# Design review: an antibody Fv against an Anaerolineae coiled coil domain-containing protein

Target, the coiled coil domain-containing protein from Anaerolineae: MTEKEQYQSTVKAHLADWQAQIGQLKARLDKPTTTANTDYEQHFKELTRSLEEIQRKLQQLQRASEIGWEGLKLELDKALIAWRSNFEQIQAEILKTDEPV

Starting Fv, numbered sequentially along each chain: VH: EVQLQESGPSLVKPSQTLSLTCSVTGDSITGRSWSWIRKFPGNKLEYMGYISYSGSTYYHPSLKSRISITRDTSKNQYYLQLNSVTTEDTATYYCASFFFDVWGAGTTVTVSS VL: DIVLTQSPATLSVTPGDSVSLSCRASQSVSLMLHWYQQKSHESPRLLIKYAETLESGIPSRFSGSGSGTDFTLSINSVETEDFGMYFCQQDYVLPYTFGGGTKLEIK

This is the structural model for those sequences.
Amino acid sequence: MTEKEQYQSTVKAHLADWQAQIGQLKARLDKPTTTANTDYEQHFKELTRSLEEIQRKLQQLQRASEIGWEGLKLELDKALIAWRSNFEQIQAEILKTDEPV
Amino acid sequence: EVQLQESGPSLVKPSQTLSLTCSVTGDSITGRSWSWIRKFPGNKLEYMGYISYSGSTYYHPSLKSRISITRDTSKNQYYLQLNSVTTEDTATYYCASFFFDVWGAGTTVTVSS
Amino acid sequence: DIVLTQSPATLSVTPGDSVSLSCRASQSVSLMLHWYQQKSHESPRLLIKYAETLESGIPSRFSGSGSGTDFTLSINSVETEDFGMYFCQQDYVLPYTFGGGTKLEIK
């Protein structure tokens, strides 16, 4: 397995886990007993859009030459970290888990 | 809120198959990807692999011929199967969430005659 | 596989001391380096993610720094509950790997 292929597999694994967590969090909020909060709808739109951008960058990397993919790797690294940070901040706001136990 | 608990035998004979269960409470196992990790005597940690939220798997290349990770979504459990064990497989086995933010308590498995 | 080398293997300190633990990767892992604590008879606990981001619920005396190949976990004013094992871990490429650990023990 090449270095590029290893990197792609790792990014795909991260994206898969994040997609599952978004779905689970959204399902929690759609329960009839949960107070509706339209403010969170904009948060989910932002998370989804930025995740789609990461997926597009991963497709770009797949098509890039063996020489040209290093710059795309750096862009992806930054995007992955930023996405996770934003998701965790939003998750904490929704669940009010931002204080230490 | 999410809790993981390993269960299975503490003693397995060489050449047998090690089978462990991870029971997950507080979340559906289809809401995340889940990992197995083991810690050898001497505190060396080894990542063994994961099962994704959709049921696809990754296995460490050194274990690929012997390892199987499966799940039962109706029981909210996922499983480790390690075939043809030797004394070198003696370790504490942990289940964990994909990003290792949540760990089970660990179960010690000794491989001995 | 990316090898993570932690040093020192053992660090003996008095409560109140400030300490730094090192993790060196055999190749760049970017910022995809995370730190865990494991106390006796407990499972590992995530402390720091992405080299420097403190996990929710972790005391602010813990901090992390570094990128690429050289990373540091710092504990400002060690408390008695901090003694135990510390591991770094990378998830930049599969298979994910862990460092060999640093034991923090009372002097």

All structures were computed, and each outcome came from comparing predicted interfaces rather than from measurement.

## Heavy CDR3 and target R84

Round 1 combined heavy F98N, heavy F99L and light K49Y, and predicted recognition of the target deteriorated sharply. Heavy F98 had rested against target A13, H14 and D17, heavy F99 against target H14, D17, W18 and R84, and light K49 had formed a salt bridge with target E88. The mutant could not be placed reliably on the target. Lost aromatic packing or charge pairing may have been responsible, but no single mutation could be blamed.

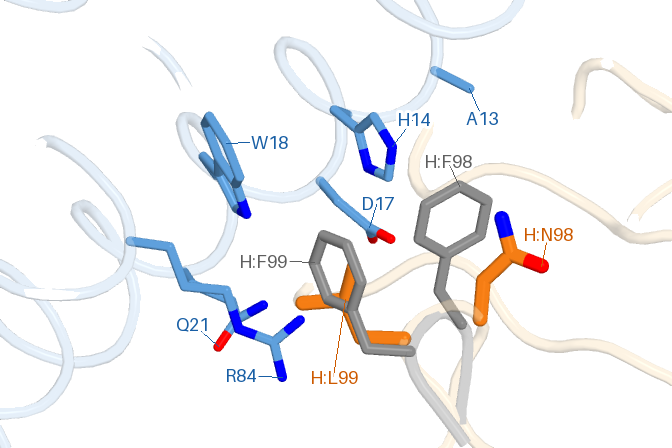
Heavy F98N and F99L, with old side chains in gray, new ones in orange, and target residues including H14, D17 and R84 in blue. The close-ups each come from a single predicted structure, whose polar contacts are dashed; the text follows the consensus of the predictions, so the two can differ.

As for heavy F99D in round 2, it was predicted to bind more tightly than the starting design and became the running best. The ring's packing gave way to a salt bridge with target R84, which lost its hydrogen bond to light Y50. Pairing with the arginine plausibly outweighed the cost of placing a negative charge near target D17.

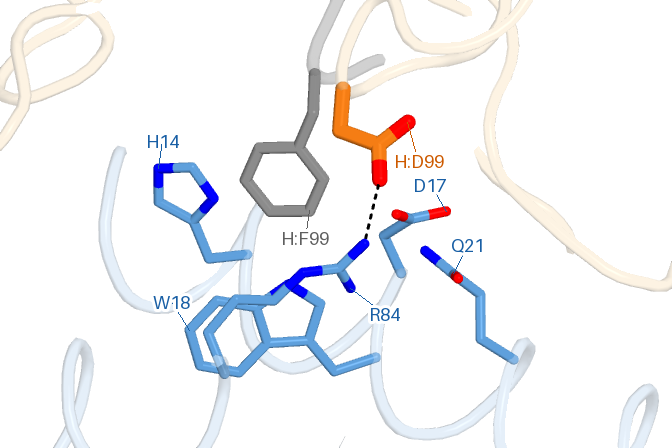
Heavy F99D with target H14, D17, W18, Q21 and R84.

## Light CDR3 and the CDR1 loops

Round 3 tested light Y96Q; modelled binding was preserved, and the running best stood. The tyrosine had lain against target T10 and hydrogen-bonded to target H14, whereas glutamine made no lasting contact. Hydrogen bonds shifted elsewhere, perhaps in compensation: light Y92 exchanged target D77 for E3, and heavy S28 gained a backbone bond with target Q24.

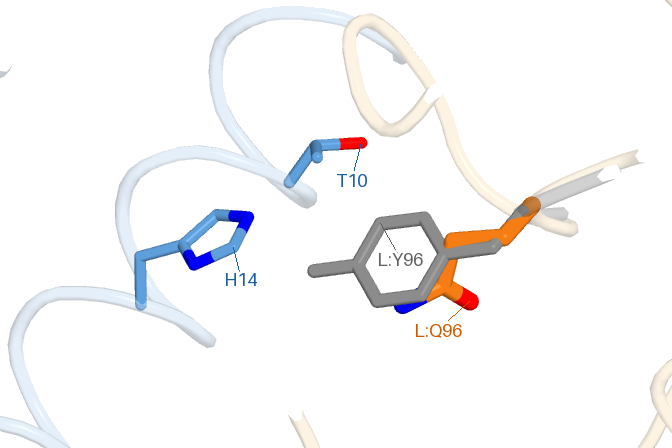
Light Y96Q with target T10 and H14.

Light V93G, L94G and Y96W, applied together in round 4, yielded a far looser predicted binder. Light V93 had touched target Q6, light L94 had held target T10 through packing and a backbone hydrogen bond, and light Y96 had met target T10 and H14. No dependable binding geometry emerged. The glycines may have stripped away packing and loosened the loop, though their effect was not separated from the tryptophan's.

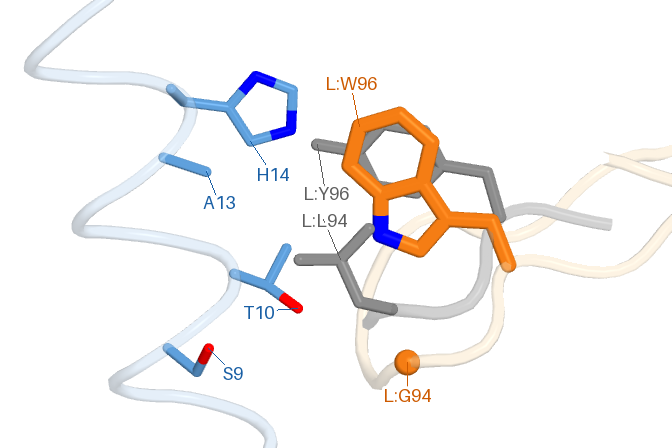
Light L94G and Y96W with target S9, T10, A13 and H14.

Round 5 set a variant with heavy G31I, light S30D and light Y50I against the running best: the variant was computed to bind far more weakly. Heavy G31 had only grazed target A20, Q21 and Q24, light S30 had hydrogen-bonded to target D77, and light Y50 had covered target I81 and R84. The new complex was too uncertain to interpret. Repulsion between light D30 and target D77 was one possible cause, never tested alone.

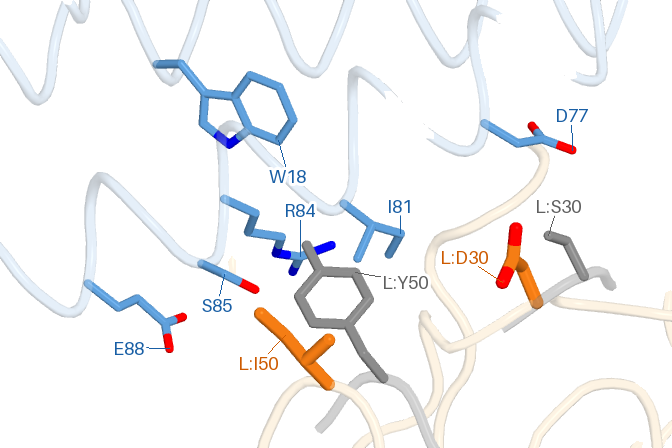
Light Y50I and S30D with target residues including D77, I81 and R84.

When heavy R32S was made in round 6, predicted recognition deteriorated greatly. The arginine had formed a salt bridge with target D17 and leaned on target Q21; serine offered only a hydrogen bond to D17. Light V93 also lost its contact with target Q6, and light Y96 its bond to target H14. A short, neutral side chain apparently could not replace arginine's reach and charge.

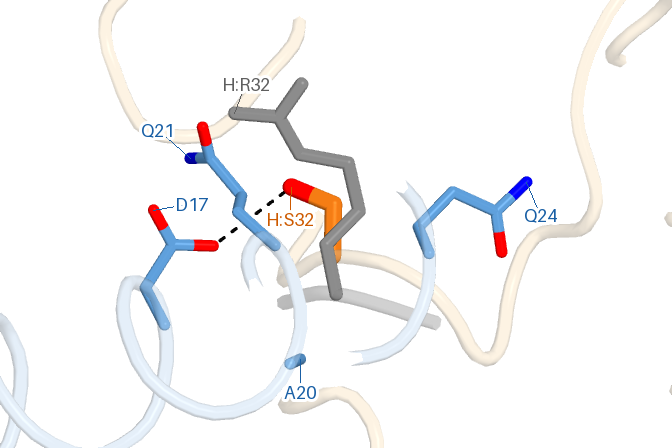
Heavy R32S with target D17, A20, Q21 and Q24.

As for light Y96W alone, in round 7, it was predicted to bind more loosely than the running best. Tryptophan packed against target H14 but gave up the hydrogen bond to it and the contact with target T10. Since glutamine had surrendered those interactions without penalty, the bulk of the indole seemed the likelier problem.

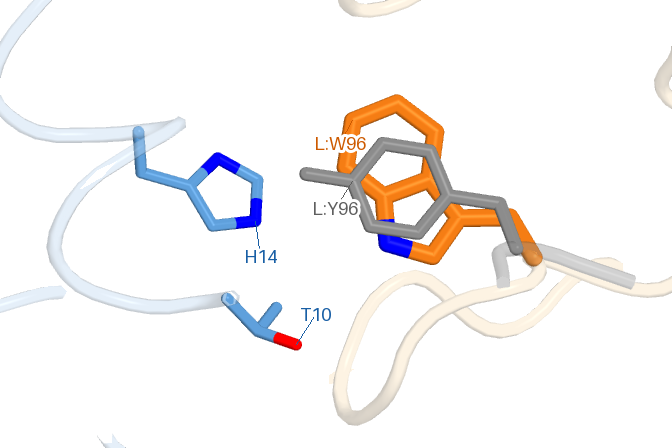
Light Y96W with target T10 and H14.

Round 8 tested light Y96R; computed binding was preserved, and the mutation was not kept. Arginine merely brushed target H14, while light Y92 left target D77 and hydrogen-bonded to target E3 and K73. Again the contacts of light Y96 looked dispensable, possibly because its neighbours could adjust.

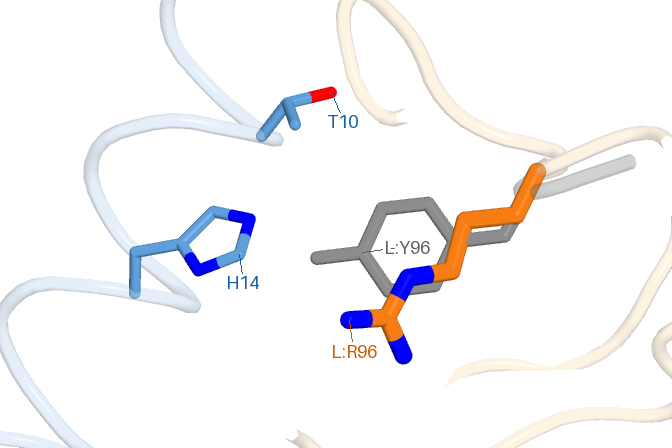
Light Y96R with target T10 and H14.

Light M32F, applied to CDR1 in round 9, yielded a tighter predicted binder and joined heavy F99D in the running best. Methionine had sat against target L80 and I81. Phenylalanine kept those contacts and extended to target D77, suggesting that a broad, rigid ring covered this largely hydrophobic patch of helix better than a flexible chain.

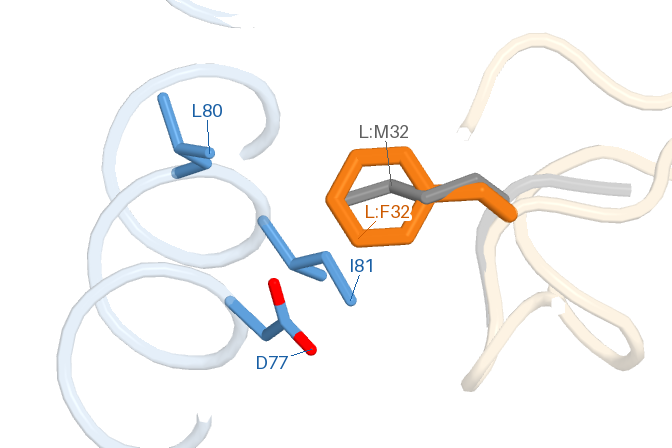
Light M32F with target D77, L80 and I81.

## The CDR2 loops and neighbouring CDR3 positions

Round 10 set heavy S56G against the running best: the two were predicted to bind about equally, so serine stayed. Neither residue at this CDR2 position made steady contact with the target, which probably explained the indifference.

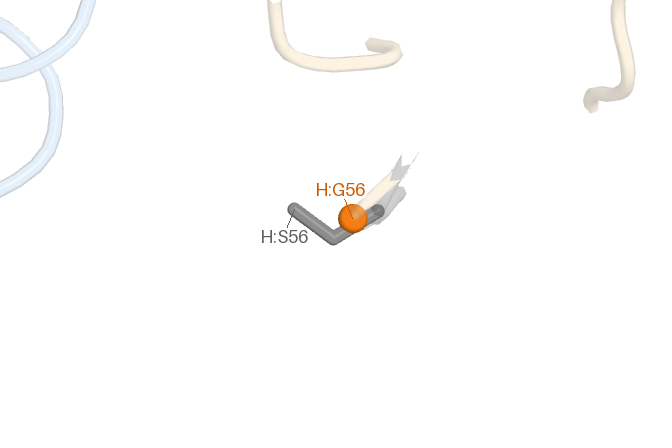
Heavy S56G, with no target residue near enough to be drawn.

When heavy Y53V, heavy F100P and light Y96F were made in round 11, predicted recognition improved, and all three entered the running best. Heavy V53 kept the tyrosine's contact with target A20 but not A16. Light F96 stayed against target T10 but lacked the hydroxyl to bond with target H14. Heavy position 100 had no stable contact before or after, so any effect of proline was presumably on loop shape.

Elsewhere, heavy R32 regained its salt bridge with target D17, which had lapsed in the preceding running best. Heavy D99 lost its bridge to target R84, heavy G31 its backbone bond to target Q21, and heavy Y50 its contact with target A13. These changes did not clearly explain the gain, and no mutation could be credited individually.

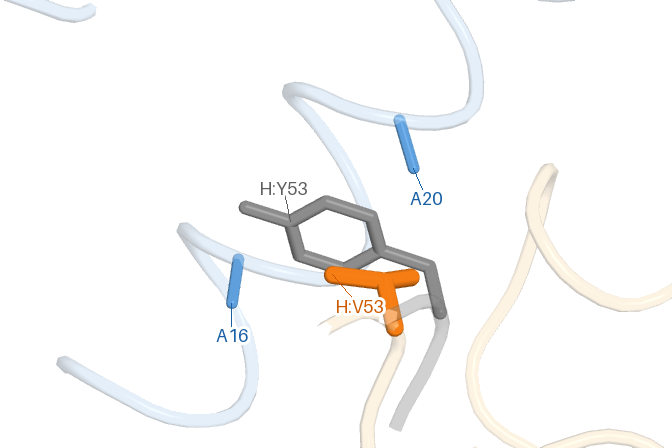
Heavy Y53V with target A16 and A20.

As for light F96L in round 12, it was modelled to bind much like the running best and was not adopted. Leucine lost the ring's contact with target T10, and light L94 lost a backbone hydrogen bond with target Q6. Neither interaction appeared essential.

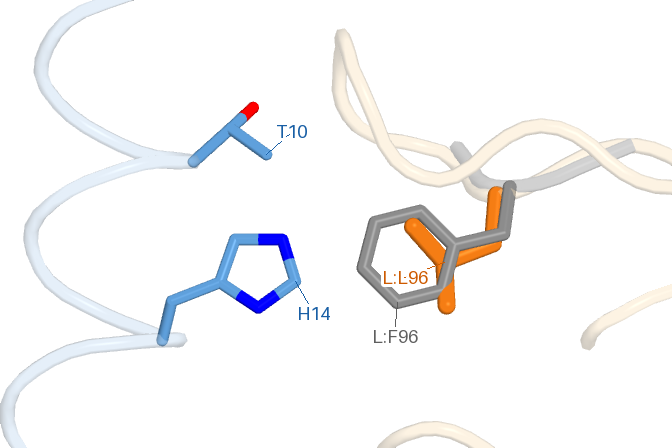
Light F96L with target T10 and H14.

Round 13 tested light L94Y; predicted binding was diminished. Leucine had packed against target T10, with backbone hydrogen bonds to target Q6 and T10. Tyrosine lay against target S9 and T10 without those bonds. Light S30 and F32 also let go of target D77, and heavy CDR1 rearranged its contacts around target Q24. The larger ring may have pushed the light CDR3 backbone off the helix.

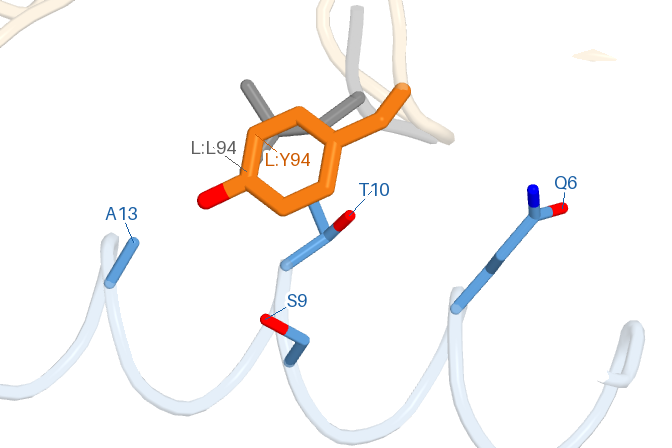
Light L94Y with target Q6, S9, T10 and A13.

Light Y50S, applied to CDR2 in round 14, yielded a binder predicted to match the running best, and tyrosine was retained. Packing against target I81 and R84 was replaced by a hydrogen bond to R84. Light H34 also bonded to that arginine, and light K49 pressed against it despite their like charges, while light S30 lost its bond to target D77. The gains and losses seemed to cancel.

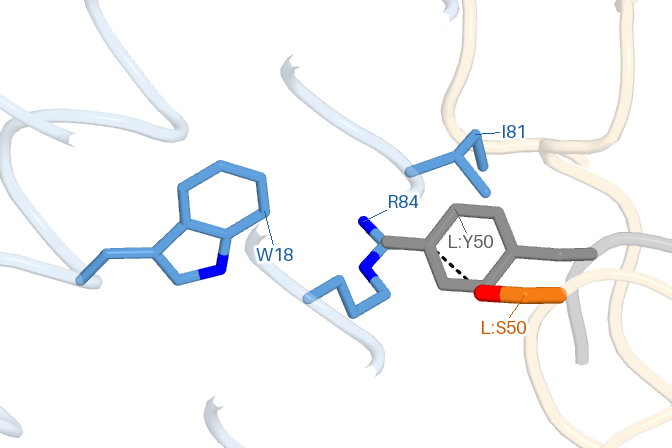
Light Y50S with target W18, I81 and R84.

Round 15 set light V93H against the running best: their computed binding was about the same, and valine stayed. Histidine kept the contact with target Q6 and added target Y7, while light L94 lost its backbone bond with target Q6. The extra reach brought no evident benefit.

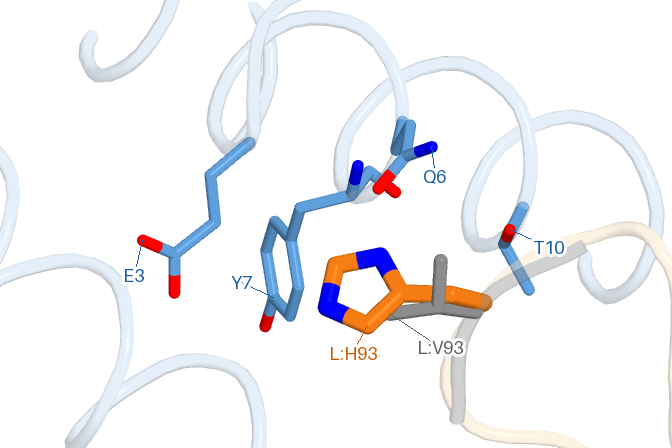
Light V93H with target E3, Q6, Y7 and T10.

## The whole interface

The overall best design came from round 11 and was predicted to bind far better than the start. It carried heavy Y53V, F99D and F100P with light M32F and Y96F, and its interface was modelled with confidence.

Final Fv: VH: EVQLQESGPSLVKPSQTLSLTCSVTGDSITGRSWSWIRKFPGNKLEYMGYISVSGSTYYHPSLKSRISITRDTSKNQYYLQLNSVTTEDTATYYCASFDPDVWGAGTTVTVSS VL: DIVLTQSPATLSVTPGDSVSLSCRASQSVSLFLHWYQQKSHESPRLLIKYAETLESGIPSRFSGSGSGTDFTLSINSVETEDFGMYFCQQDYVLPFTFGGGTKLEIK

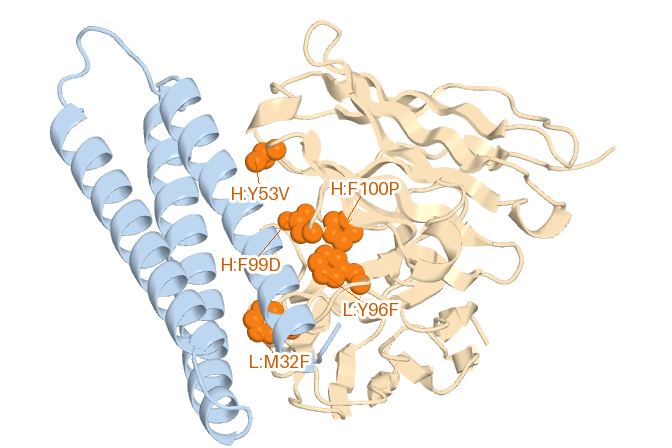
The final complex, with the target in pale blue, the binder in pale orange and side chains that differ from the start as orange spheres.

The predictions favored a long, positive side chain at heavy 32 beside target D17, an aromatic ring at light 32 over target L80 and I81, and leucine at light 94 with its backbone bond to target T10. Aspartate was preferred to phenylalanine at heavy 99, although its salt bridge did not persist. The best design also kept heavy F98 against target A13, H14 and D17, light S30 and Y92 bonded to target D77, and light K49 paired with target E88, none of which was mutated alone.

Heavy 56, light 50 and light 93 tolerated the single mutations tried, and light 96 accepted everything tried except tryptophan. The predictions disfavored that tryptophan, serine at heavy 32 and tyrosine at light 94. They also went strongly against the combinations that removed both rings at heavy 98 and 99, put adjacent glycines in light CDR3, or placed an acid beside target D77, though the individual causes remained unresolved.